Engineer: An isoleucine, the last of three in a row, sits on a strand of our target, an SH3b domain-containing protein from Paracoccaceae. The binder is a nanobody.

Target sequence: MRPHFAALLALMIATGCSAGSGAVVKGAGPDDLLKLREGPGLDRKIIIGLPDGTRLTRQNCVTTNGKVWCKVFLTDKPGVSGYVSADYLAHR

Starting nanobody: QVQLVESGGGLVQPGRSLRLSCAASGYTISDEVLAWYRQAPGKQRELVASILTPDIILYADSVKGRFTISRDNGKNTVYLQMNSLKPEDTAVYYCNVGVNKYWGQGTQVTVSS

Backbone model:
């Protein structure tokens, strides 16, 4: 375990990259919302709309029918999670 | 035809409370995302609050802790309880159903001394 402490420090840097996947909703416009969905795709049920400026933590992304969808959760409310189009995500 | 009718707006002093209602007819809101927006003179319309379930609710940062969105599916109605009102809350408030699908005509809220 003690040699693994040094490796865990290196993994902590890698896990910090995973925890540092901060994103913000951008480009939805003032009169529209980015749809948070139960799965990747425009045909998947909408959970809630997210206004521009909403802070998200981005997880894995998948490509479905030529479009990139990322699993996210609300940084301020992690129990609210789902999929969004990557086209509307900006990183910090 | 779908109609959303807001009520409960008015002129109030700072620190007071108002409760807005939005009754839907011609459309059942039970499985829909419901929202309140507001638009102040010379500003763009902004989301105030939205709700799908009691566990999935969003608020604008400017209203957190003061405003509460709720729904009554049996009355086909969405509400906005507005406490500790500030002059900055002055706006026309609109209800919305279905993530920008249907809009009400708006109700004026004016917070002034």
């Amino acid at each position: 375990m003690r040699p693994h402490f040094a490796a865990l420090l290196a993994l902590m840097i890698a896990t910090g990259c995973s925890a540092g996947s901060g994103a913000v909703v951008k480009g939805a416009g003032p009169d529209d919302l980015l749809k948070l969905r139960e799965g990747p795709g425009l045909d998947r049920k909408i959970i809630i709309g997210l206004p521009d400026g909403t802070r998200l933590t981005r997880q894995n992304c998948v490509t479905t029918n030529g479009k990139v969808w990322c699993k996210v959760f609300l940084t301020d409310k992690p129990g609210v999670s789902g999929y969004v189009s990557a086209d509307y995500l900006a990183h910090r | 035809q779908v109609q959303l009718v807001e009520s409960g707006g008015g002129l109030v002093q700072p620190g007071r409370s108002l409760r807005l209602s939005c009754a839907a007819s011609g459309y059942t809101i039970s499985d829909e995302v419901l929202a309140w927006y507001r638009q102040a003179p010379g500003k763009q319309r902004e989301l105030v609050a939205s709700i799908l379930t009691p566990d999935i609710i969003l608020y604008a940062d400017s209203v957190k802790g003061r405003f509460t969105i709720s729904r009554d599916n049996g009355k086909n109605t969405v509400y906005l309880q507005m406490n500790s009102l500030k002059p900055e809350d002055t706006a026309v408030y609109y209800c919305n159903v279905g993530v920008n699908k249907y809009w009400g005509q708006g109700t004026q809220v004016t917070v002034s001394s």

How do they meet?

Analyst: Every structure and outcome here is a computational prediction, with no assay behind it. Numbering runs sequentially along each chain, not by an antibody scheme. That isoleucine is the target's I48, and the binder's V33 in CDR1 and I56 and L58 in CDR2 rest against it. CDR3 reaches the target's D31, D32, L33 and K35. Each design is compared with the incumbent, the best so far.

Engineer: Is the design with D55R and L58W, both in CDR2, worth pursuing for binding?

Analyst: No, it is predicted to bind worse. The binder's D55 only brushes the target's K77 and V80, while L58 lies against the target's I48. Arginine might repel that lysine, and tryptophan needs more room, but with no reliable pose I can't separate their effects.

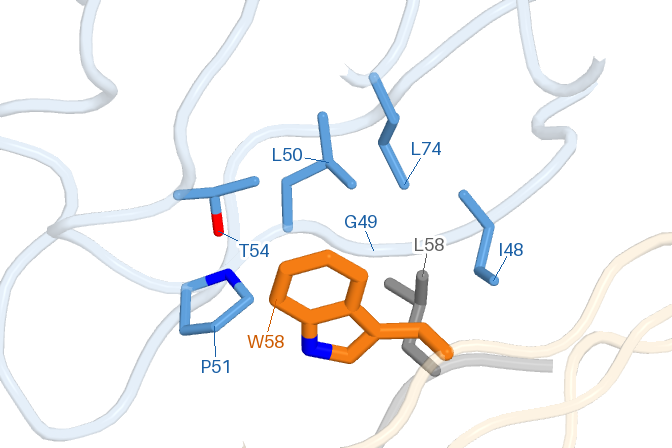
L58W beside the target's I48, L50 and P51, with the old side chain gray, the new one orange and target residues blue. Each close-up shows one of several predicted models, with close polar atoms joined by dashes; the text counts only contacts that most of the models share.

Engineer: If V33I, T53D, D55G and N100G go in, what happens to binding?

Analyst: Predicted binding decreases, and no dependable pose emerges. In CDR3, N100 hydrogen-bonds to the target's D32 and the backbone of D31, and glycine has no side chain to offer. The two glycines may also loosen their loops, though any of the four substitutions could contribute.

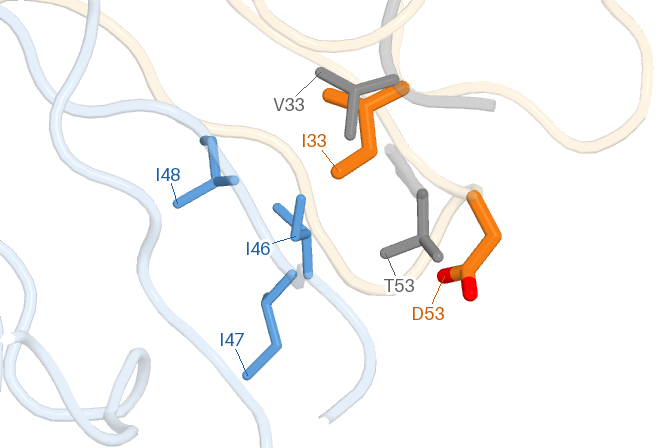
V33I and T53D with the target's I46, I47 and I48.

Engineer: Where does a design with V33D, S50A, D55A and I56E stand?

Analyst: Behind the incumbent in predicted binding. The binder's V33 and I56 both cover the target's I48, and I56 also meets I47. Carboxylates are costly to bury against hydrocarbon, which may explain why the placement becomes uncertain. The alanines replace residues that make only glancing contact.

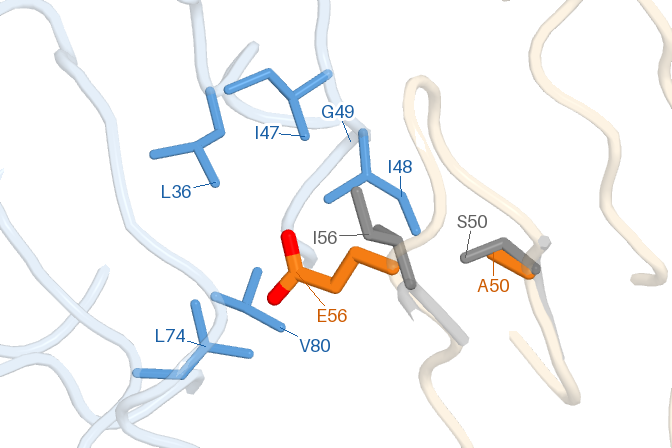
I56E and S50A, overlaid on the incumbent's pose, near the target's I47, I48 and G49.

Engineer: Is the design with I51E and L52R, in CDR2, a stronger binder?

Analyst: Yes, it is predicted to be far stronger, and it becomes the incumbent. The binder's L52 simply leans on the target's I47, whereas R52 hydrogen-bonds to the backbone of both I46 and I47. A hydrophobic stretch still has polar main-chain atoms, and arginine is long enough to reach them. That plausibly outweighs the nearby positive charge of the target's K45 and the binder's V99 easing off the target's L33. Binder position 51 just grazes the target's I48 before and after, although its contribution isn't isolated.

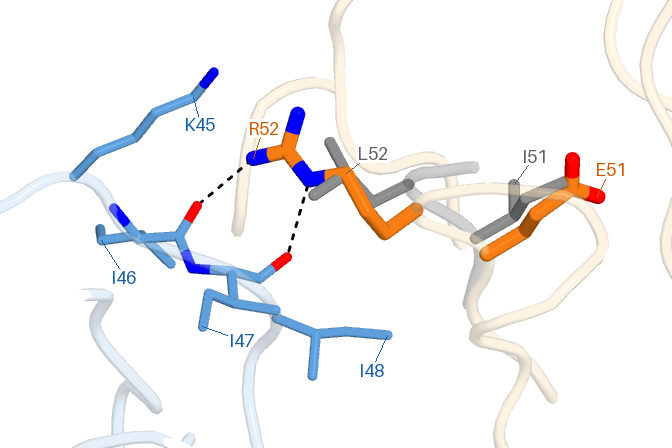
L52R and I51E alongside the target's K45, I46, I47 and I48.

Engineer: Are S50D, I56Q, L58F and V99A worth pursuing together?

Analyst: No, predicted binding is far worse, with no trustworthy pose. In the incumbent, I56 sits against the target's I48 and V80, and L58 against I48. Both contacts are altered just as binder position 50 brings a charge near the same isoleucine, so that patch may be disrupted. V99 has little contact to lose.

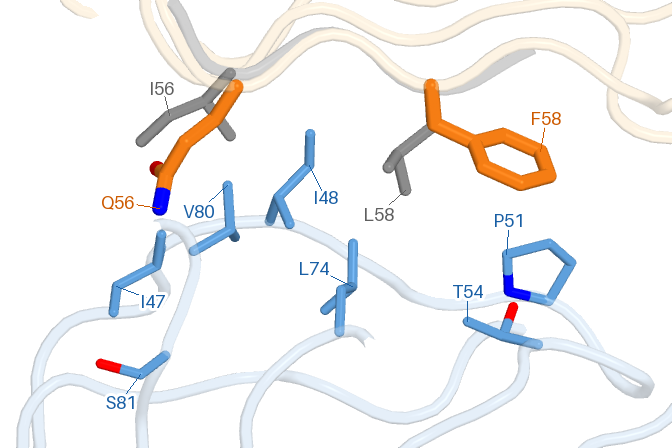
L58F and I56Q, overlaid on the incumbent's pose, near the target's I48, P51 and V80.

Engineer: What happens to binding with V33I, I56N, I57T and L58W?

Analyst: Predicted binding increases, and all four carry forward. The binder's I33 spans the target's I46, I47 and I48, where valine reaches only I48. W58 trades leucine's contact with I48 for the target's L50, P51 and L74 and hydrogen-bonds to T54, a good match for a broad ring bearing an NH. N56 rests on the target's I47 instead of I48 and V80, and T57 keeps a hydrogen bond to the target's K77.

In the framework, D61 gains a salt bridge to the target's R55, though it also nears the like-charged D76. The binder's Q44 leaves the target's P30, and R52 and N100 each lose a bond to the target's backbone. No single substitution earns the credit. V33I and L58W both appear in earlier losing designs, so their company evidently matters.

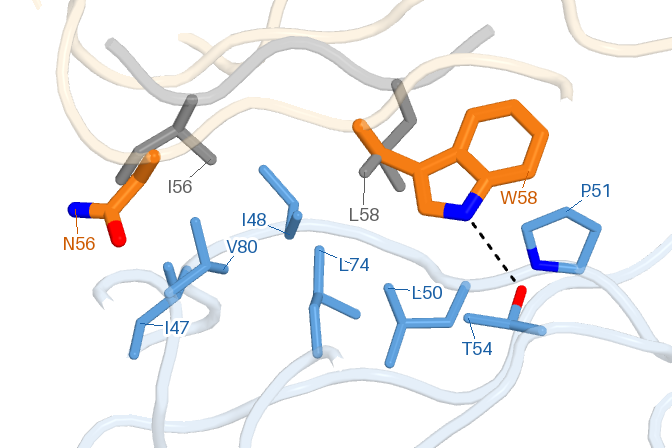
L58W and I56N among the target's I47, I48, L50, P51, T54 and L74.

Engineer: Where do R52S and W58Y leave us relative to the incumbent?

Analyst: Far behind in the prediction, without a settled pose. Serine is probably too short to replace R52's bond to the backbone of the target's I46. Tyrosine remains aromatic, but has a smaller ring to spread over the target's L50, P51 and L74, and its donor sits elsewhere.

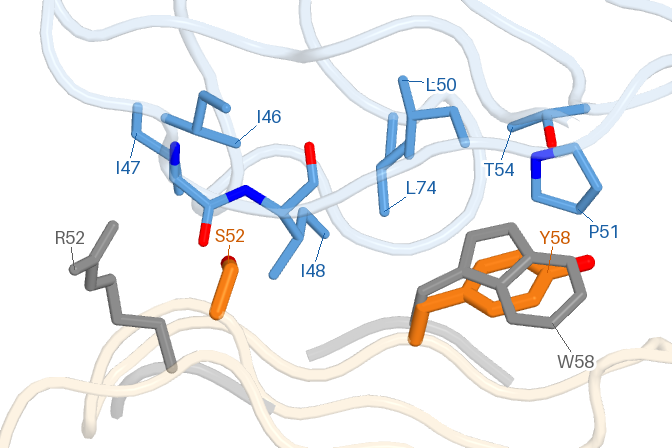
W58Y and R52S, overlaid on the incumbent's pose, with the target's I46, L50, P51 and L74.

Engineer: Do W58H and V99Y make a stronger binder?

Analyst: No, a far weaker one is predicted, and its placement is unresolved. Histidine retains a ring NH but loses much of the surface W58 lays on the target's L50, P51 and L74. In CDR3, V99 only skims the target's L33 and K35, and tyrosine may not fit there.

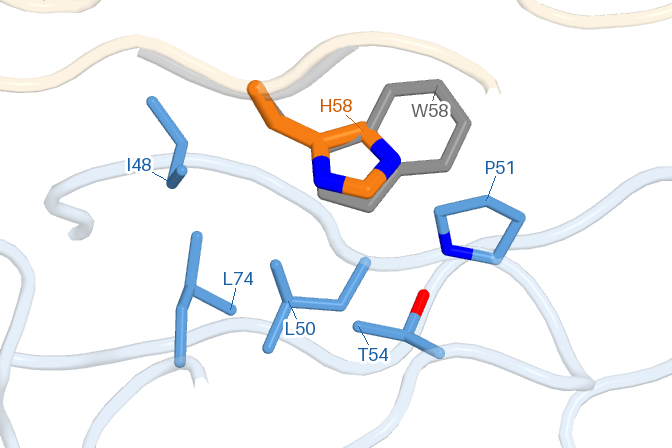
W58H, overlaid on the incumbent's pose, near the target's L50, P51, T54 and L74.

Engineer: Is the design with D55T and T57V worth pursuing?

Analyst: No, it is expected to bind far worse, and no convincing pose appears. The binder's T57 hydrogen-bonds to the target's K77, and valine has its shape without its hydroxyl. D55T removes a negative charge near the same lysine. Both could matter, but such modest contacts don't fully explain so large a drop.

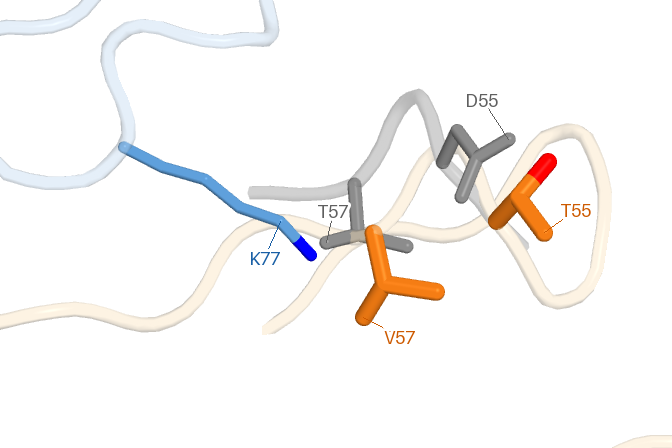
T57V and D55T beside the target's K77.

Engineer: Suppose P54F and W58N go in. What happens to binding?

Analyst: Computed binding falls sharply, leaving the pose uncertain. Asparagine can hydrogen-bond, but cannot cover the target's L50, P51 and L74 as W58 does. The binder's P54 scarcely meets the target's K77, yet replacing a proline could change the shape of CDR2.

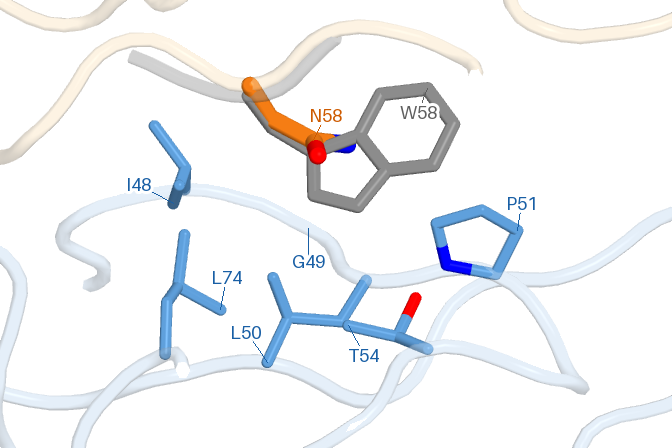
W58N, overlaid on the incumbent's pose, facing the target's L50, P51, T54 and L74.

Engineer: How does R52S with N56D compare with the incumbent?

Analyst: It is predicted to trail far behind, with no firm placement. The binder gives up the arginine that lies along the target's K45 and I47 and bonds to I46's backbone. N56D also puts a charge where asparagine touches the target's I47. Removing the like-charge pairing with K45 apparently does not compensate.

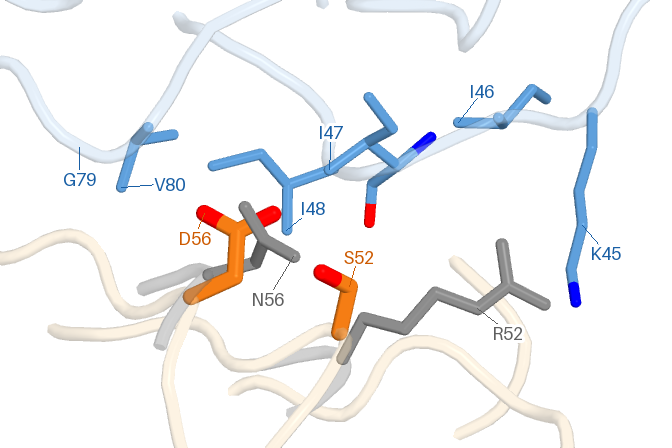
R52S and N56D, overlaid on the incumbent's pose, near the target's K45, I46 and I47.

Engineer: Is the design with V99L and N100R, in CDR3, a stronger binder?

Analyst: Yes, it is predicted to be stronger, and both substitutions join the incumbent. The longer L99 settles against the target's K35 and I46, where valine makes only light contact with L33 and K35. Lysine's hydrocarbon stem can be a good partner for leucine. The binder's N100 hardly reaches the target's D31, but R100 lies against it and hydrogen-bonds to its backbone. The charges are complementary, though no salt bridge is modelled. The binder's R52 also regains its bond to the backbone of the target's I47 and stops leaning on K45.

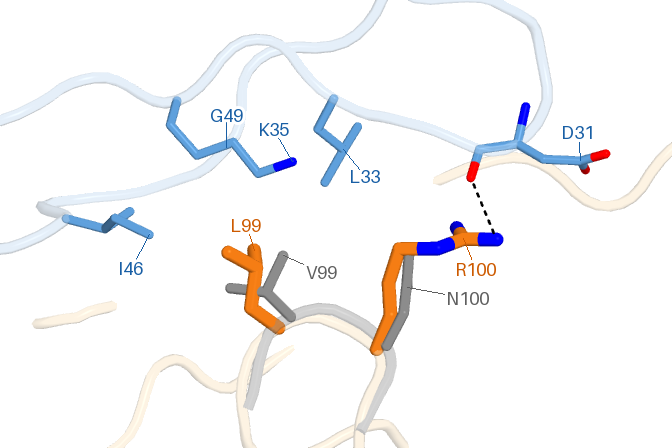
V99L and N100R with the target's D31, L33, K35 and I46.

Engineer: Are L99N and R100H worth pursuing?

Analyst: No, predicted binding is worse. The polar N99 keeps only a slight touch on the target's K35 and I46. H100 rests on the target's L33 and gives up arginine's hold on D31. The binder's framework L47 also picks up the target's L33, but those new contacts seem not to repay the losses.

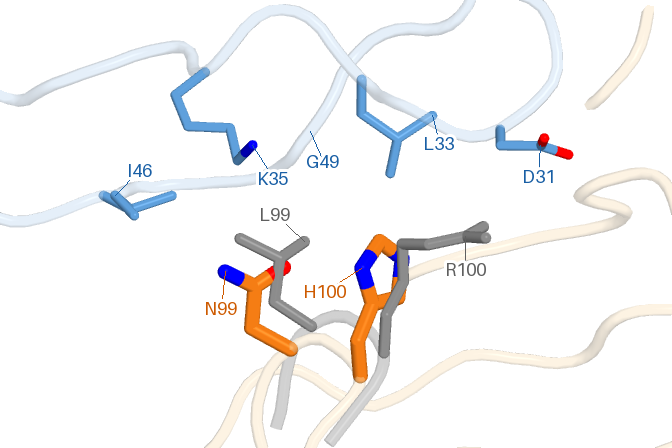
L99N and R100H near the target's D31, L33, K35 and I46.

Engineer: What do W58L and R100G do to binding?

Analyst: It drops steeply in the prediction, and no credible pose remains. Leucine, the starting residue at binder position 58, cannot match tryptophan's breadth or its hydrogen bond to the target's T54. Glycine removes the side chain lying on the target's D31, so two separate anchors probably weaken together.

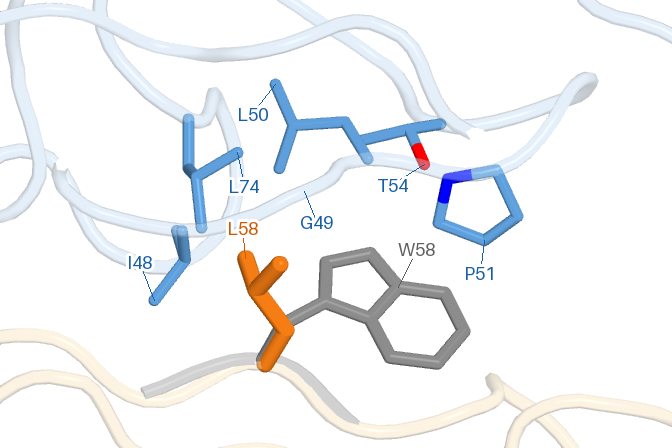
W58L, overlaid on the incumbent's pose, beside the target's L50, P51, T54 and L74.

Engineer: Where does a design with R52Y, T57I, W58L and R100G stand?

Analyst: Far behind the incumbent in predicted binding, again without a secure pose. Beyond the previous pair of substitutions, it loses the binder's T57 hydroxyl near the target's K77 and swaps R52 for a ring unlikely to bond to both backbone sites. That pair already loses heavily, so this says little about tyrosine itself.

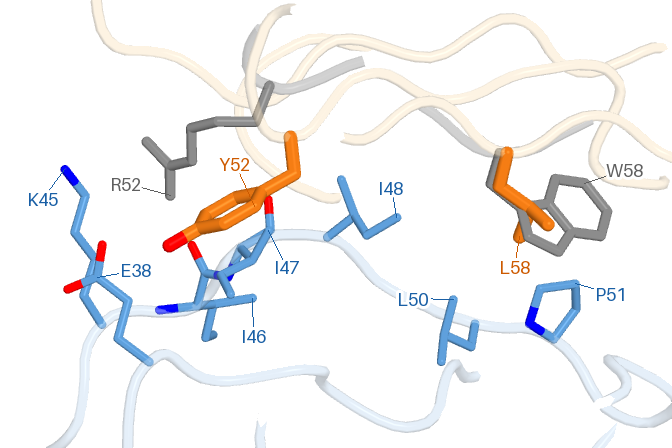
W58L and R52Y, overlaid on the incumbent's pose, with the target's K45, I46, I47, L50 and P51.

Engineer: Do R52S and T57I give a stronger binder?

Analyst: No, it is predicted to be far weaker, with no clear pose. Isoleucine at binder position 57 reaches the target's K77 through a backbone hydrogen bond in the starting design, so it can be accommodated. I suspect the loss of R52's bonds to the target's I46 and I47 more, although R52S never appears alone.

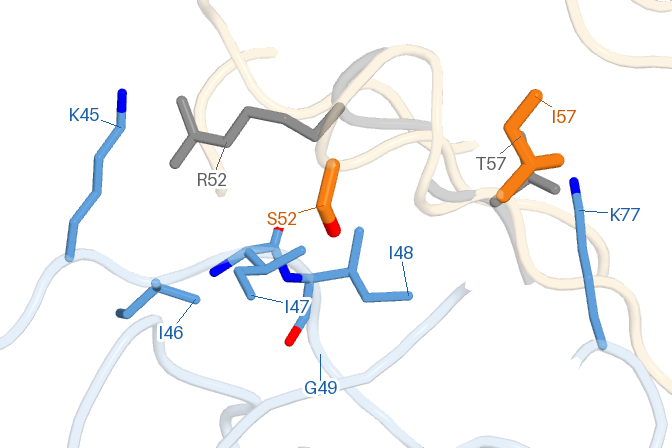
R52S and T57I, overlaid on the incumbent's pose, near the target's I46, I47 and K77.

Engineer: Is the design with I33F and N56F worth pursuing?

Analyst: No, modelled binding is far worse, and the pose is in doubt. The binder's I33 already fits against the target's three isoleucines, with N56 also on I47. Two rigid rings may overcrowd that surface, however well their hydrophobicity matches it.

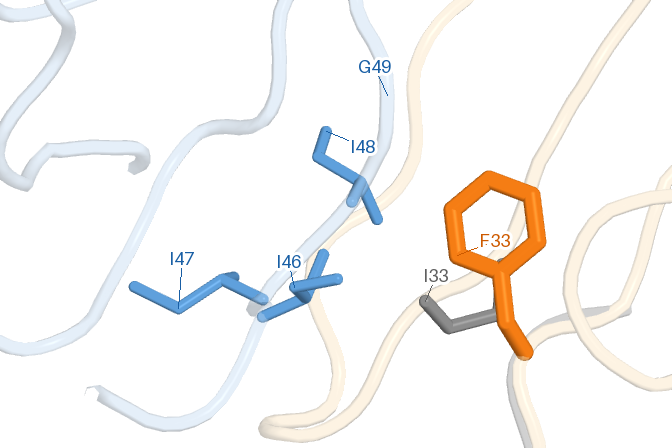
I33F, overlaid on the incumbent's pose, against the target's I46, I47, I48 and G49.

Engineer: Which design comes out best overall?

Analyst: The one carrying V33I, I51E, L52R, I56N, I57T, L58W, V99L and N100R. It is predicted to bind far better than the start, with a confidently modelled interface.

Final nanobody: QVQLVESGGGLVQPGRSLRLSCAASGYTISDEILAWYRQAPGKQRELVASERTPDNTWYADSVKGRFTISRDNGKNTVYLQMNSLKPEDTAVYYCNVGLRKYWGQGTQVTVSS

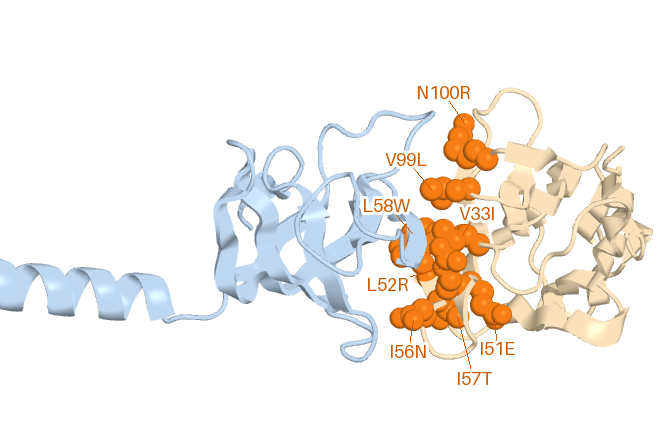
The final complex, with the target pale blue, the binder pale orange and side chains that differ from the start as orange spheres.

Engineer: So what does this target want from a binder?

Analyst: The predictions favor covering the target's I46 to I48 in two ways: a branched aliphatic side chain at binder position 33, and arginine at 52 to bond to the backbone. They favor tryptophan at 58, spread across the target's L50, P51 and L74 and bonded to T54. In CDR3, they favor leucine at 99 against the target's K35 and I46, and arginine at 100 against D31.

Around these, the binder's N56 touches the target's I47 and T57 bonds to the target's K77. In the framework, L47 rests on the target's P51, while D61 and K64 form salt bridges with the target's R55 and D76 respectively.

The predictions disfavor designs that put acids or paired bulky rings at binder positions 33 and 56, shrink R52 or W58, or put glycine at 100. Since every design changes several residues, these preferences are inferences from combinations.